# Side-chain replacements in a minibinder against an Actinomycetospora DUF4442 protein

The starting design is a 68-residue minibinder that lies across a helical surface and along a strand edge of its target, a DUF4442 domain-containing protein from Actinomycetospora.

Target sequence: MSAVLSSWNRFSGTLPGRLLVSGAVWLRAPYFLTAAPVILELDEKHSRVRMANWWLTHNHLGTVHAIASCNLAEYAMGVLAEAAVPATHRWIPIGMDVRYLATAKTSVTADAAFATPPAFGPDKEDVTVEVAIRDDAGAEAVHASIHLRISPRPPR

Starting binder: SNNFGLFAAAAPARARFFRDLKESGKNVLEKEAIVTTPKGDIYRMKQRLVFDPKTGETSLRLRFRQLN

Here is the predicted structure of the unmutated complex.
Amino acid sequence: MSAVLSSWNRFSGTLPGRLLVSGAVWLRAPYFLTAAPVILELDEKHSRVRMANWWLTHNHLGTVHAIASCNLAEYAMGVLAEAAVPATHRWIPIGMDVRYLATAKTSVTADAAFATPPAFGPDKEDVTVEVAIRDDAGAEAVHASIHLRISPRPPR
Amino acid sequence: SNNFGLFAAAAPARARFFRDLKESGKNVLEKEAIVTTPKGDIYRMKQRLVFDPKTGETSLRLRFRQLN
Repeated sequence: MSAVLSSWNRFSGTLPGRLLVSGAVWLRAPYFLTAAPVILELDEKHSRVRMANWWLTHNHLGTVHAIASCNLAEYAMGVLAEAAVPATHRWIPIGMDVRYLATAKTSVTADAAFATPPAFGPDKEDVTVEVAIRDDAGAEAVHASIHLRISPRPPR
Repeated sequence: SNNFGLFAAAAPARARFFRDLKESGKNVLEKEAIVTTPKGDIYRMKQRLVFDPKTGETSLRLRFRQLN
């Protein structure tokens, strides 16, 4: 079980614990602060992440900043990949395809899942994580398809 | 390293690229950028941004190649 998933299972029962785990992941890259992502749900199959700083990432016209949306999508993908990819394997991002579908009117939440379950076999595999970013009315404002390469770790 | 945070590290280049498309008046723009992660990994990022005037939809394609 990964450190992120173990920490989530241990601490997510309270809001302070949820914020602690969410914030620890921000240390991977400072630009995650542009989205202020907060994990709502996490297991090996799915992540749900809220943009906590919605009022900071848009002008007073209520729009979600396009850059923050991509950072939110990467965060949601990354915590899912950290939870799902076993210690025998590693993952790296190789690309992203993003569709900006609509203007969000509220704070947004990202839902990430693998398009197909990874095999974690002896060979490299390319997989896609699909991330849907929706406002509170359920309208999908941004969709990101994030492409990962999963490979076995070298033997010791 | 898995480079969790690679797309976030590219945010300044992506912001400049979105601005460039808006100012260009074009429906398609392509641009490369160099992205350095906090761990010192260096990537070439290829960016393609497409605005479809028929649907009003914008799409972004990012592809990364590690240089070191």

The binder's N-terminal loop sets Phe4 among the target's Val25, Phe32, Tyr75, Gly78, Val79, Glu82 and Trp91, while the backbone of binder residues 5–8 hydrogen-bonds to the target's Glu74. The first helix continues past the target's Ile67. The third strand pairs with target residues 94–100 and adds salt bridges to Asp97 and Arg99. All structures and outcomes here are model predictions, untested by experiment. Each candidate is compared with the working design, the best so far, and every replacement is in the binder.

## 1. p.Asn2Gln, p.Leu60Arg and p.Phe64Trp

This candidate gives a large predicted loss. Gln2 drops the contacts Asn2 makes with the target's Glu82 and Trp91. Arg60 keeps the strand pairing but no longer packs against the target's Val98, perhaps because a charge suits that nonpolar neighbour poorly. Trp64 extends from the target's Ile94 to Pro93 and Gly95. The blame cannot be divided among the three.

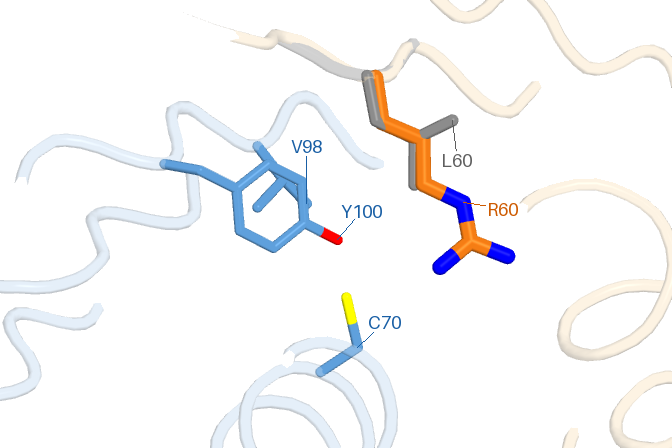
p.Leu60Arg near Cys70, Val98 and Tyr100, with the old side chain gray, the new one orange and target residues blue. Each close-up shows one of several predicted models, with close polar atoms joined by dashes; the description keeps to bonds found in a majority of the models.

## 2. p.Phe4Leu, p.Arg14Asp and p.Leu62Thr

The prediction is essentially unchanged. In the loop, the smaller Leu4 retains only the target's Phe32, Gly78 and Trp91. Asp14 gives up the hydrogen bond to the target's Asn71, and Thr62 meets its Met96 through the backbone alone. The contacts do not explain why this thinner interface fares as well.

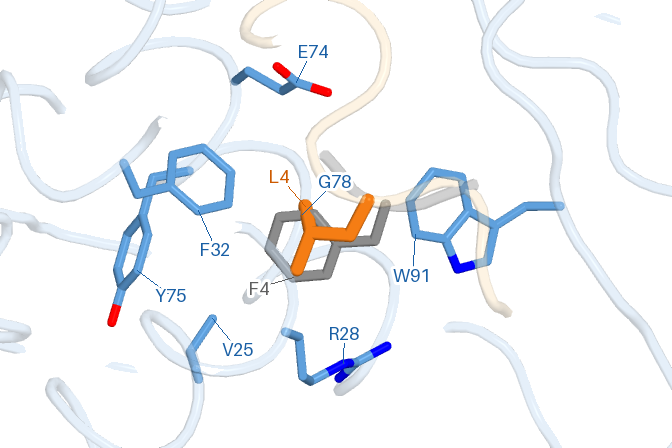
p.Phe4Leu among the target's Val25, Phe32, Tyr75, Gly78 and Trp91.

## 3. p.Ala9Gly, p.Ala11Phe and p.Leu62Ala

The predicted effect is negative. Phe11 reaches the target's Tyr31, Thr34 and Ile67, whereas Ala62 stops packing against its Met96. Gly9, like alanine, only grazes the target's Tyr31. Glycine may destabilise the helix, although no replacement is isolated here.

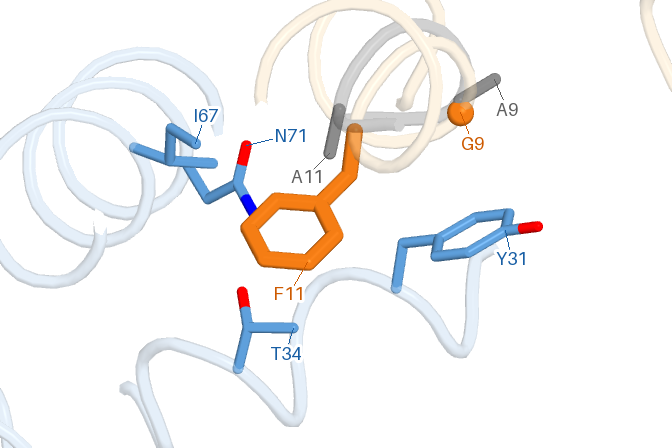
p.Ala11Phe and p.Ala9Gly beside the target's Tyr31, Thr34, Ile67 and Asn71.

## 4. p.Arg63His

This replacement is predicted to be neutral. His63, on the third strand, forfeits the salt bridge to the target's Asp97 and only brushes Ile94 and Gly95. The bridge appears dispensable, possibly because the binder's Arg61 also pairs with Asp97.

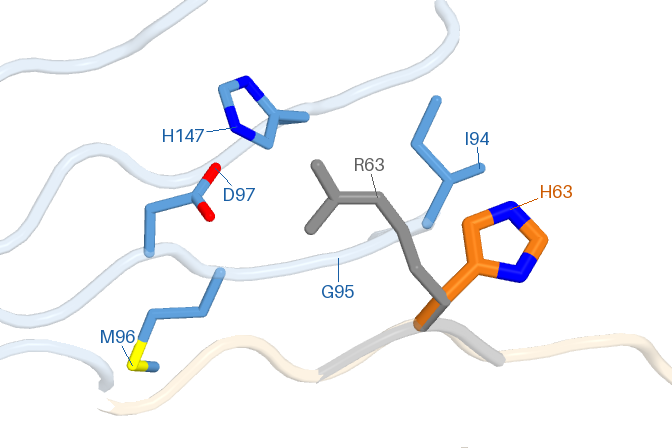
p.Arg63His opposite the target's Ile94, Gly95 and Asp97.

## 5. p.Thr58Lys

No appreciable change is predicted. Lysine, like threonine, pairs with the backbone of the target's Tyr100 and packs against that residue. Its long aliphatic stem probably supplies an adequate nonpolar surface.

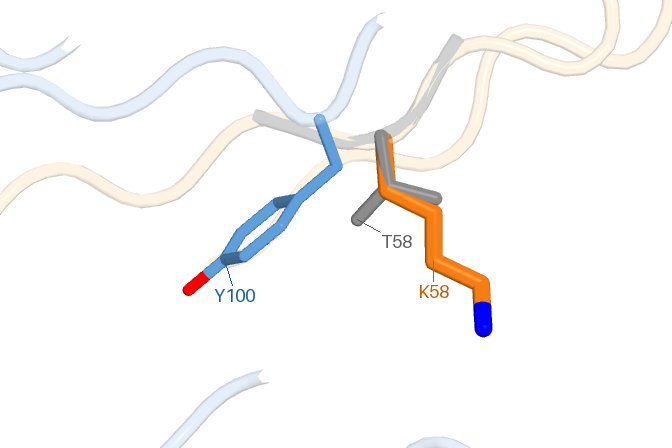
p.Thr58Lys next to the target's Tyr100.

## 6. p.Asn2Asp, p.Ala8Ser and p.Arg14Trp

Together these leave the prediction level. Asp2 loses hold of the target's Glu82, a like charge, and of Trp91. Ser8 keeps alanine's contacts, adds the target's Phe32 and hydrogen-bonds to Asn71 and Glu74. Trp14 exchanges the bond to Asn71 for packing against the target's Ile67 and Cys70. These changes may offset one another.

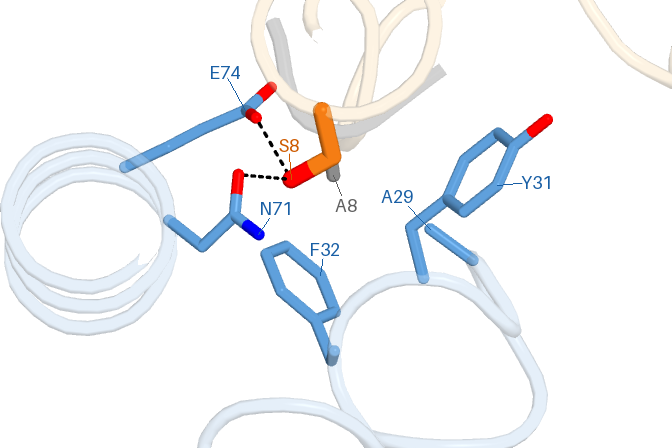
p.Ala8Ser among the target's Tyr31, Phe32, Asn71 and Glu74.

## 7. p.Leu6Arg, p.Ala8Trp and p.Arg14Trp

A predicted loss follows. Arg6 adds a hydrogen bond to the backbone of the target's Pro93, and Trp14 sits as in the previous candidate. Trp8 reaches the target's Thr34 and Asn71, but both it and the binder's Phe7 lose their backbone bonds to Glu74. Since serine preserves those bonds, bulk at position 8 plausibly displaces the start of the helix, though Arg6 may contribute.

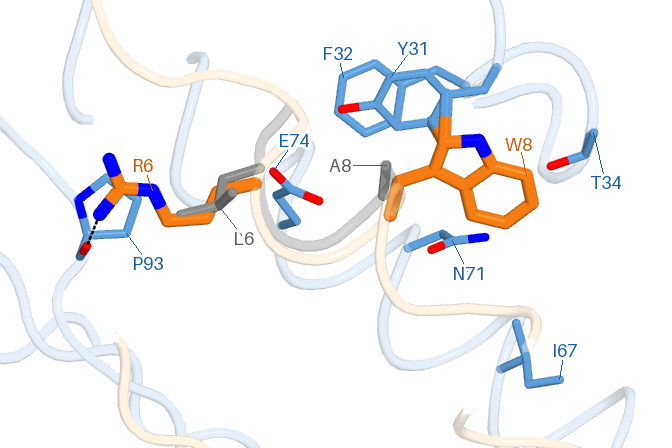
p.Ala8Trp and p.Leu6Arg near the target's Tyr31, Asn71, Glu74 and Pro93.

## 8. p.Ala9Leu

The result is a predicted gain, and Leu9 enters the working design. Like alanine, it makes only glancing contact with the target's Tyr31, so the contacts do not account for the gain. Leucine suits helices and may help to settle this part of the binder.

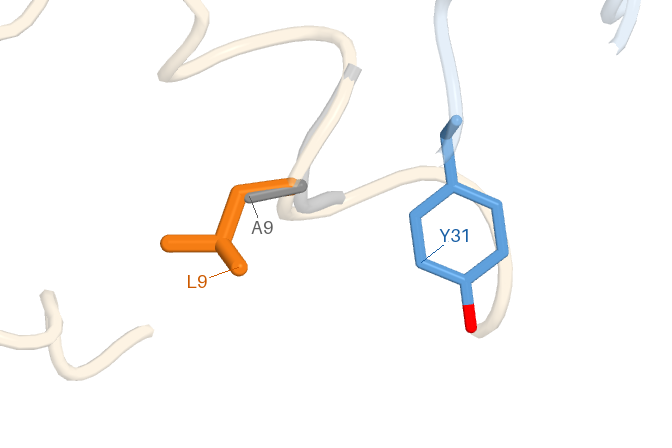
p.Ala9Leu beside the target's Tyr31.

## 9. p.Ala11Asn, p.Thr58Lys and p.Gln66Arg

For this combination the predicted effect is negative. Asn11 engages the target's Ile67 and Asn71 more firmly than alanine, but the binder's Arg14 and Ala15 stop packing against Ile67. Lys58, neutral alone earlier, keeps its contacts, and position 66 stays clear of the target. A shift of the helix is a possible cause.

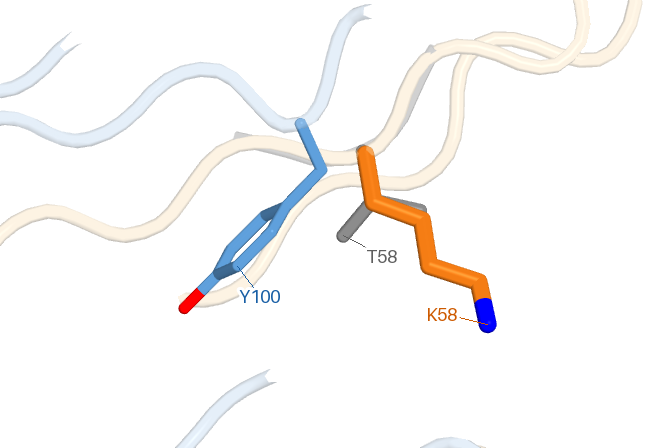
p.Thr58Lys against the target's Tyr100.

## 10. p.Arg65Glu

The charge reversal makes little predicted difference. Neither side chain at this third-strand position holds a lasting contact with the target, which probably explains the tolerance.

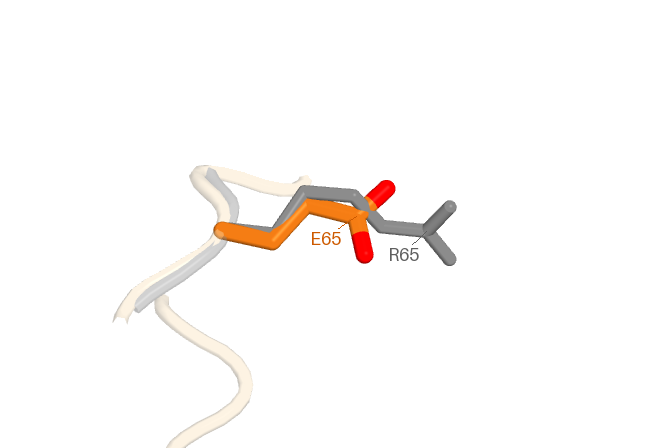
p.Arg65Glu, with no target residue near enough to draw.

## 11. p.Phe18Trp

The prediction holds steady. Trp18, in the first helix, keeps phenylalanine's packing against the target's Ala66 and Tyr100 and adds Thr63. The site seems to accept a larger ring without rewarding it.

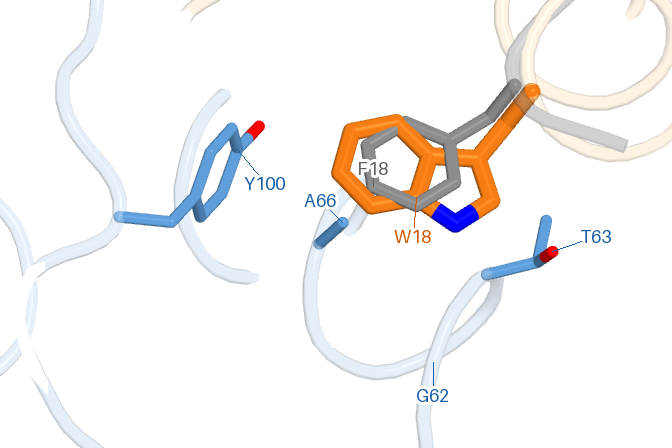
p.Phe18Trp beside the target's Thr63, Ala66 and Tyr100.

## 12. p.Leu60Phe

This single replacement brings a predicted loss. Phe60 preserves both the backbone pairing and the packing with the target's Val98, so the contacts offer no explanation. A rigid ring may fit this space less comfortably than leucine.

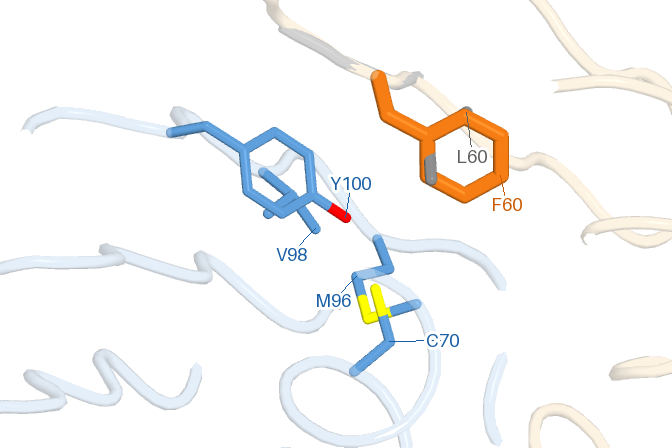
p.Leu60Phe among the target's Cys70, Met96, Val98 and Tyr100.

## 13. p.Pro12Tyr, p.Ala15Gln and p.Arg63Asp

The predicted effect is strongly negative. Tyr12 finds no stable partner, Gln15 still rests on the target's Ile67, and the binder's Leu60 slips off Val98. Asp63 removes the bridge to the target's Asp97 and puts a like charge nearby. Because histidine loses that bridge harmlessly, repulsion or the helix replacements are likelier causes.

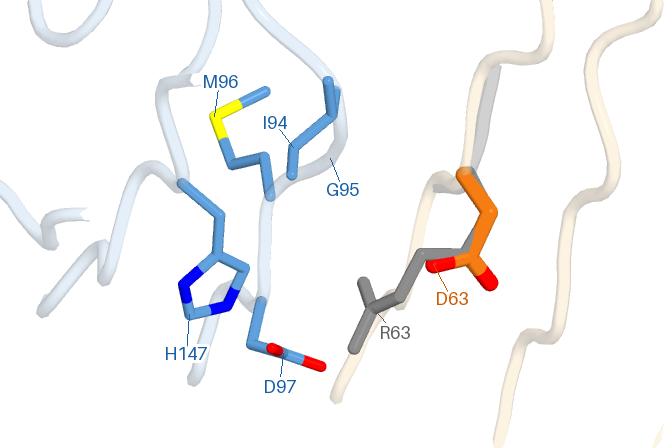
p.Arg63Asp opposite the target's Ile94, Gly95 and Asp97.

## 14. p.Lys39Asp

The predicted effect is negligible. Position 39 lies in a loop, and neither lysine nor aspartate engages the target consistently, so its charge appears to matter little by itself.

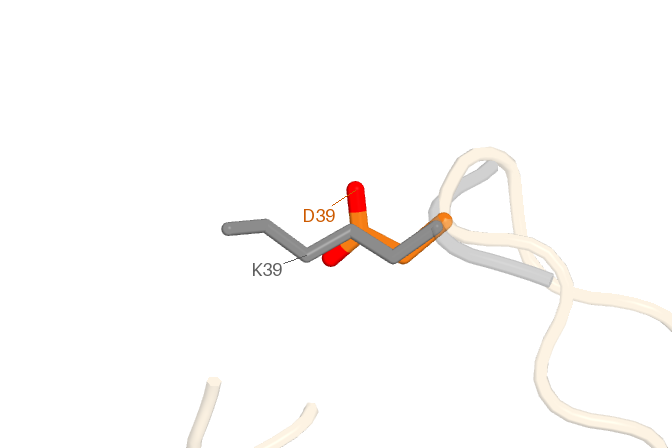
p.Lys39Asp, with no target residue within drawing range.

## 15. p.Leu9Ile, p.Leu60Phe and p.Arg63Ala

This candidate registers a predicted loss. Ile9 loses even the light touch on the target's Tyr31, and Ala63 cannot bridge to Asp97. Phe60 again keeps its contacts with the target's Val98. As it is unfavourable alone, it could be enough to explain the outcome.

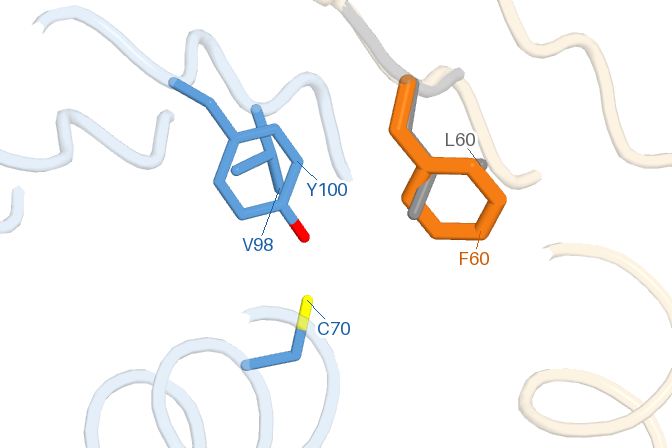
p.Leu60Phe near the target's Cys70, Val98 and Tyr100.

## 16. p.Arg14Ile, p.Lys39Asp and p.Arg65Glu

These yield a predicted gain, and all three join the working design. Arg14 by now packs against the target's Ile67 as well as bonding to Asn71; Ile14 keeps only the packing. The binder's Phe4 also picks up the target's Glu74, while Leu60 ceases to pack against Val98. Asp39 and Glu65 remain out of contact and are each neutral alone. That points towards isoleucine, a nonpolar match for Ile67, but a joint effect cannot be excluded.

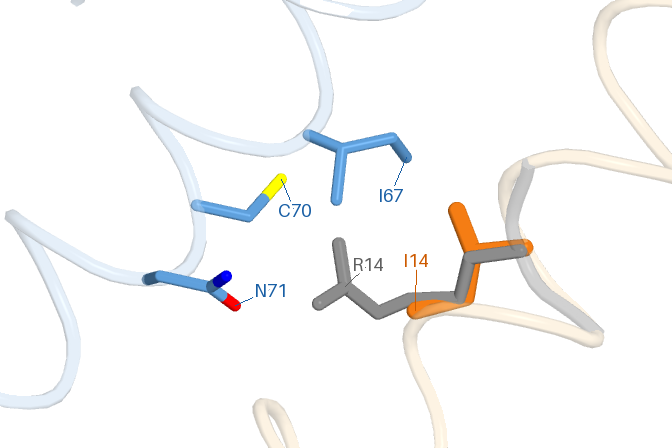
p.Arg14Ile beside the target's Ile67, Cys70 and Asn71.

## 17. p.Phe51Tyr

The candidate is predicted to be on a par with the working design. Position 51, on the second strand, has no persistent target contact with either ring, and the added hydroxyl appears harmless.

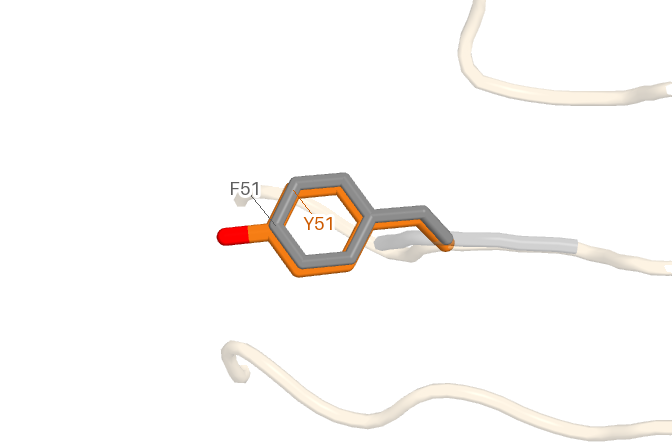
p.Phe51Tyr, with no target residue close enough to show.

## 18. p.Phe4Tyr

Neither a gain nor a loss is predicted. Tyr4 occupies much the same pocket and adds hydrogen bonds to the backbone of the target's Tyr75 and Val79, but stops packing against Arg28 and Val79. The new bonds may merely repay the cost of burying a hydroxyl.

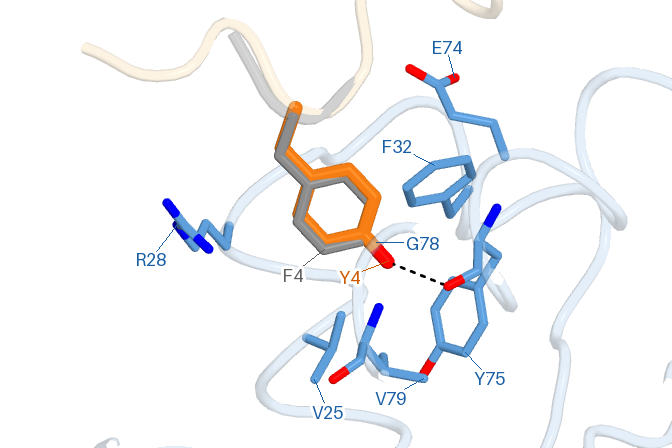
p.Phe4Tyr among the target's Val25, Arg28, Phe32, Tyr75 and Val79.

## The final design and the target's preferences

The best design overall is candidate 16, carrying p.Ala9Leu, p.Arg14Ile, p.Lys39Asp and p.Arg65Glu. It shows a predicted gain over the start, and its interface is modelled with confidence.

Final binder: SNNFGLFALAAPAIARFFRDLKESGKNVLEKEAIVTTPDGDIYRMKQRLVFDPKTGETSLRLRFEQLN

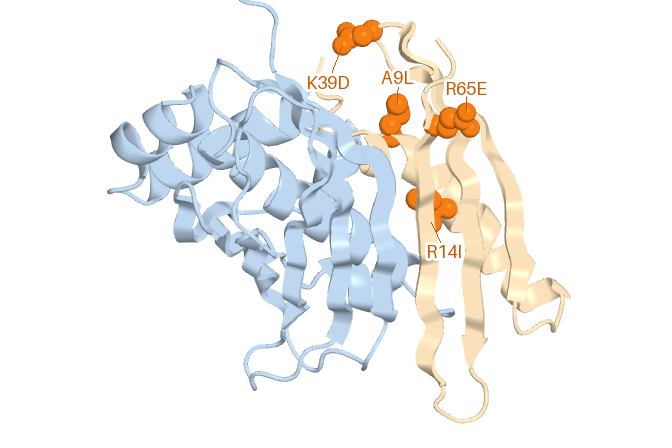
The final complex, with the target pale blue, the binder pale orange and the side chains that differ from the start as orange spheres.

The predictions favour a binder that fills the pocket around the target's Phe32, Gly78 and Trp91 from position 4, with phenylalanine or tyrosine; leucine passes in one combination. The backbone of binder residues 5–8 should stay bonded to the target's Glu74, with a small side chain at 8 and Phe7 against the target's Pro93 and Met96. Along the helix they favour Leu9, probably Ile14 against the target's Ile67, and an aromatic ring at 18 beside its Tyr100.

Binder positions 58, 60, 62 and 64 carry the backbone pairing with the target's strand, and leucine is preferred at 60. Positions 39, 51, 58, 63 and 65 each tolerate the single replacement tried. The clearest thing to avoid is phenylalanine at 60. Arginine at 60, tryptophan at 8, enlargement at 11 and aspartate at 63 are also suspect, although their predicted losses arise only in combination with other replacements.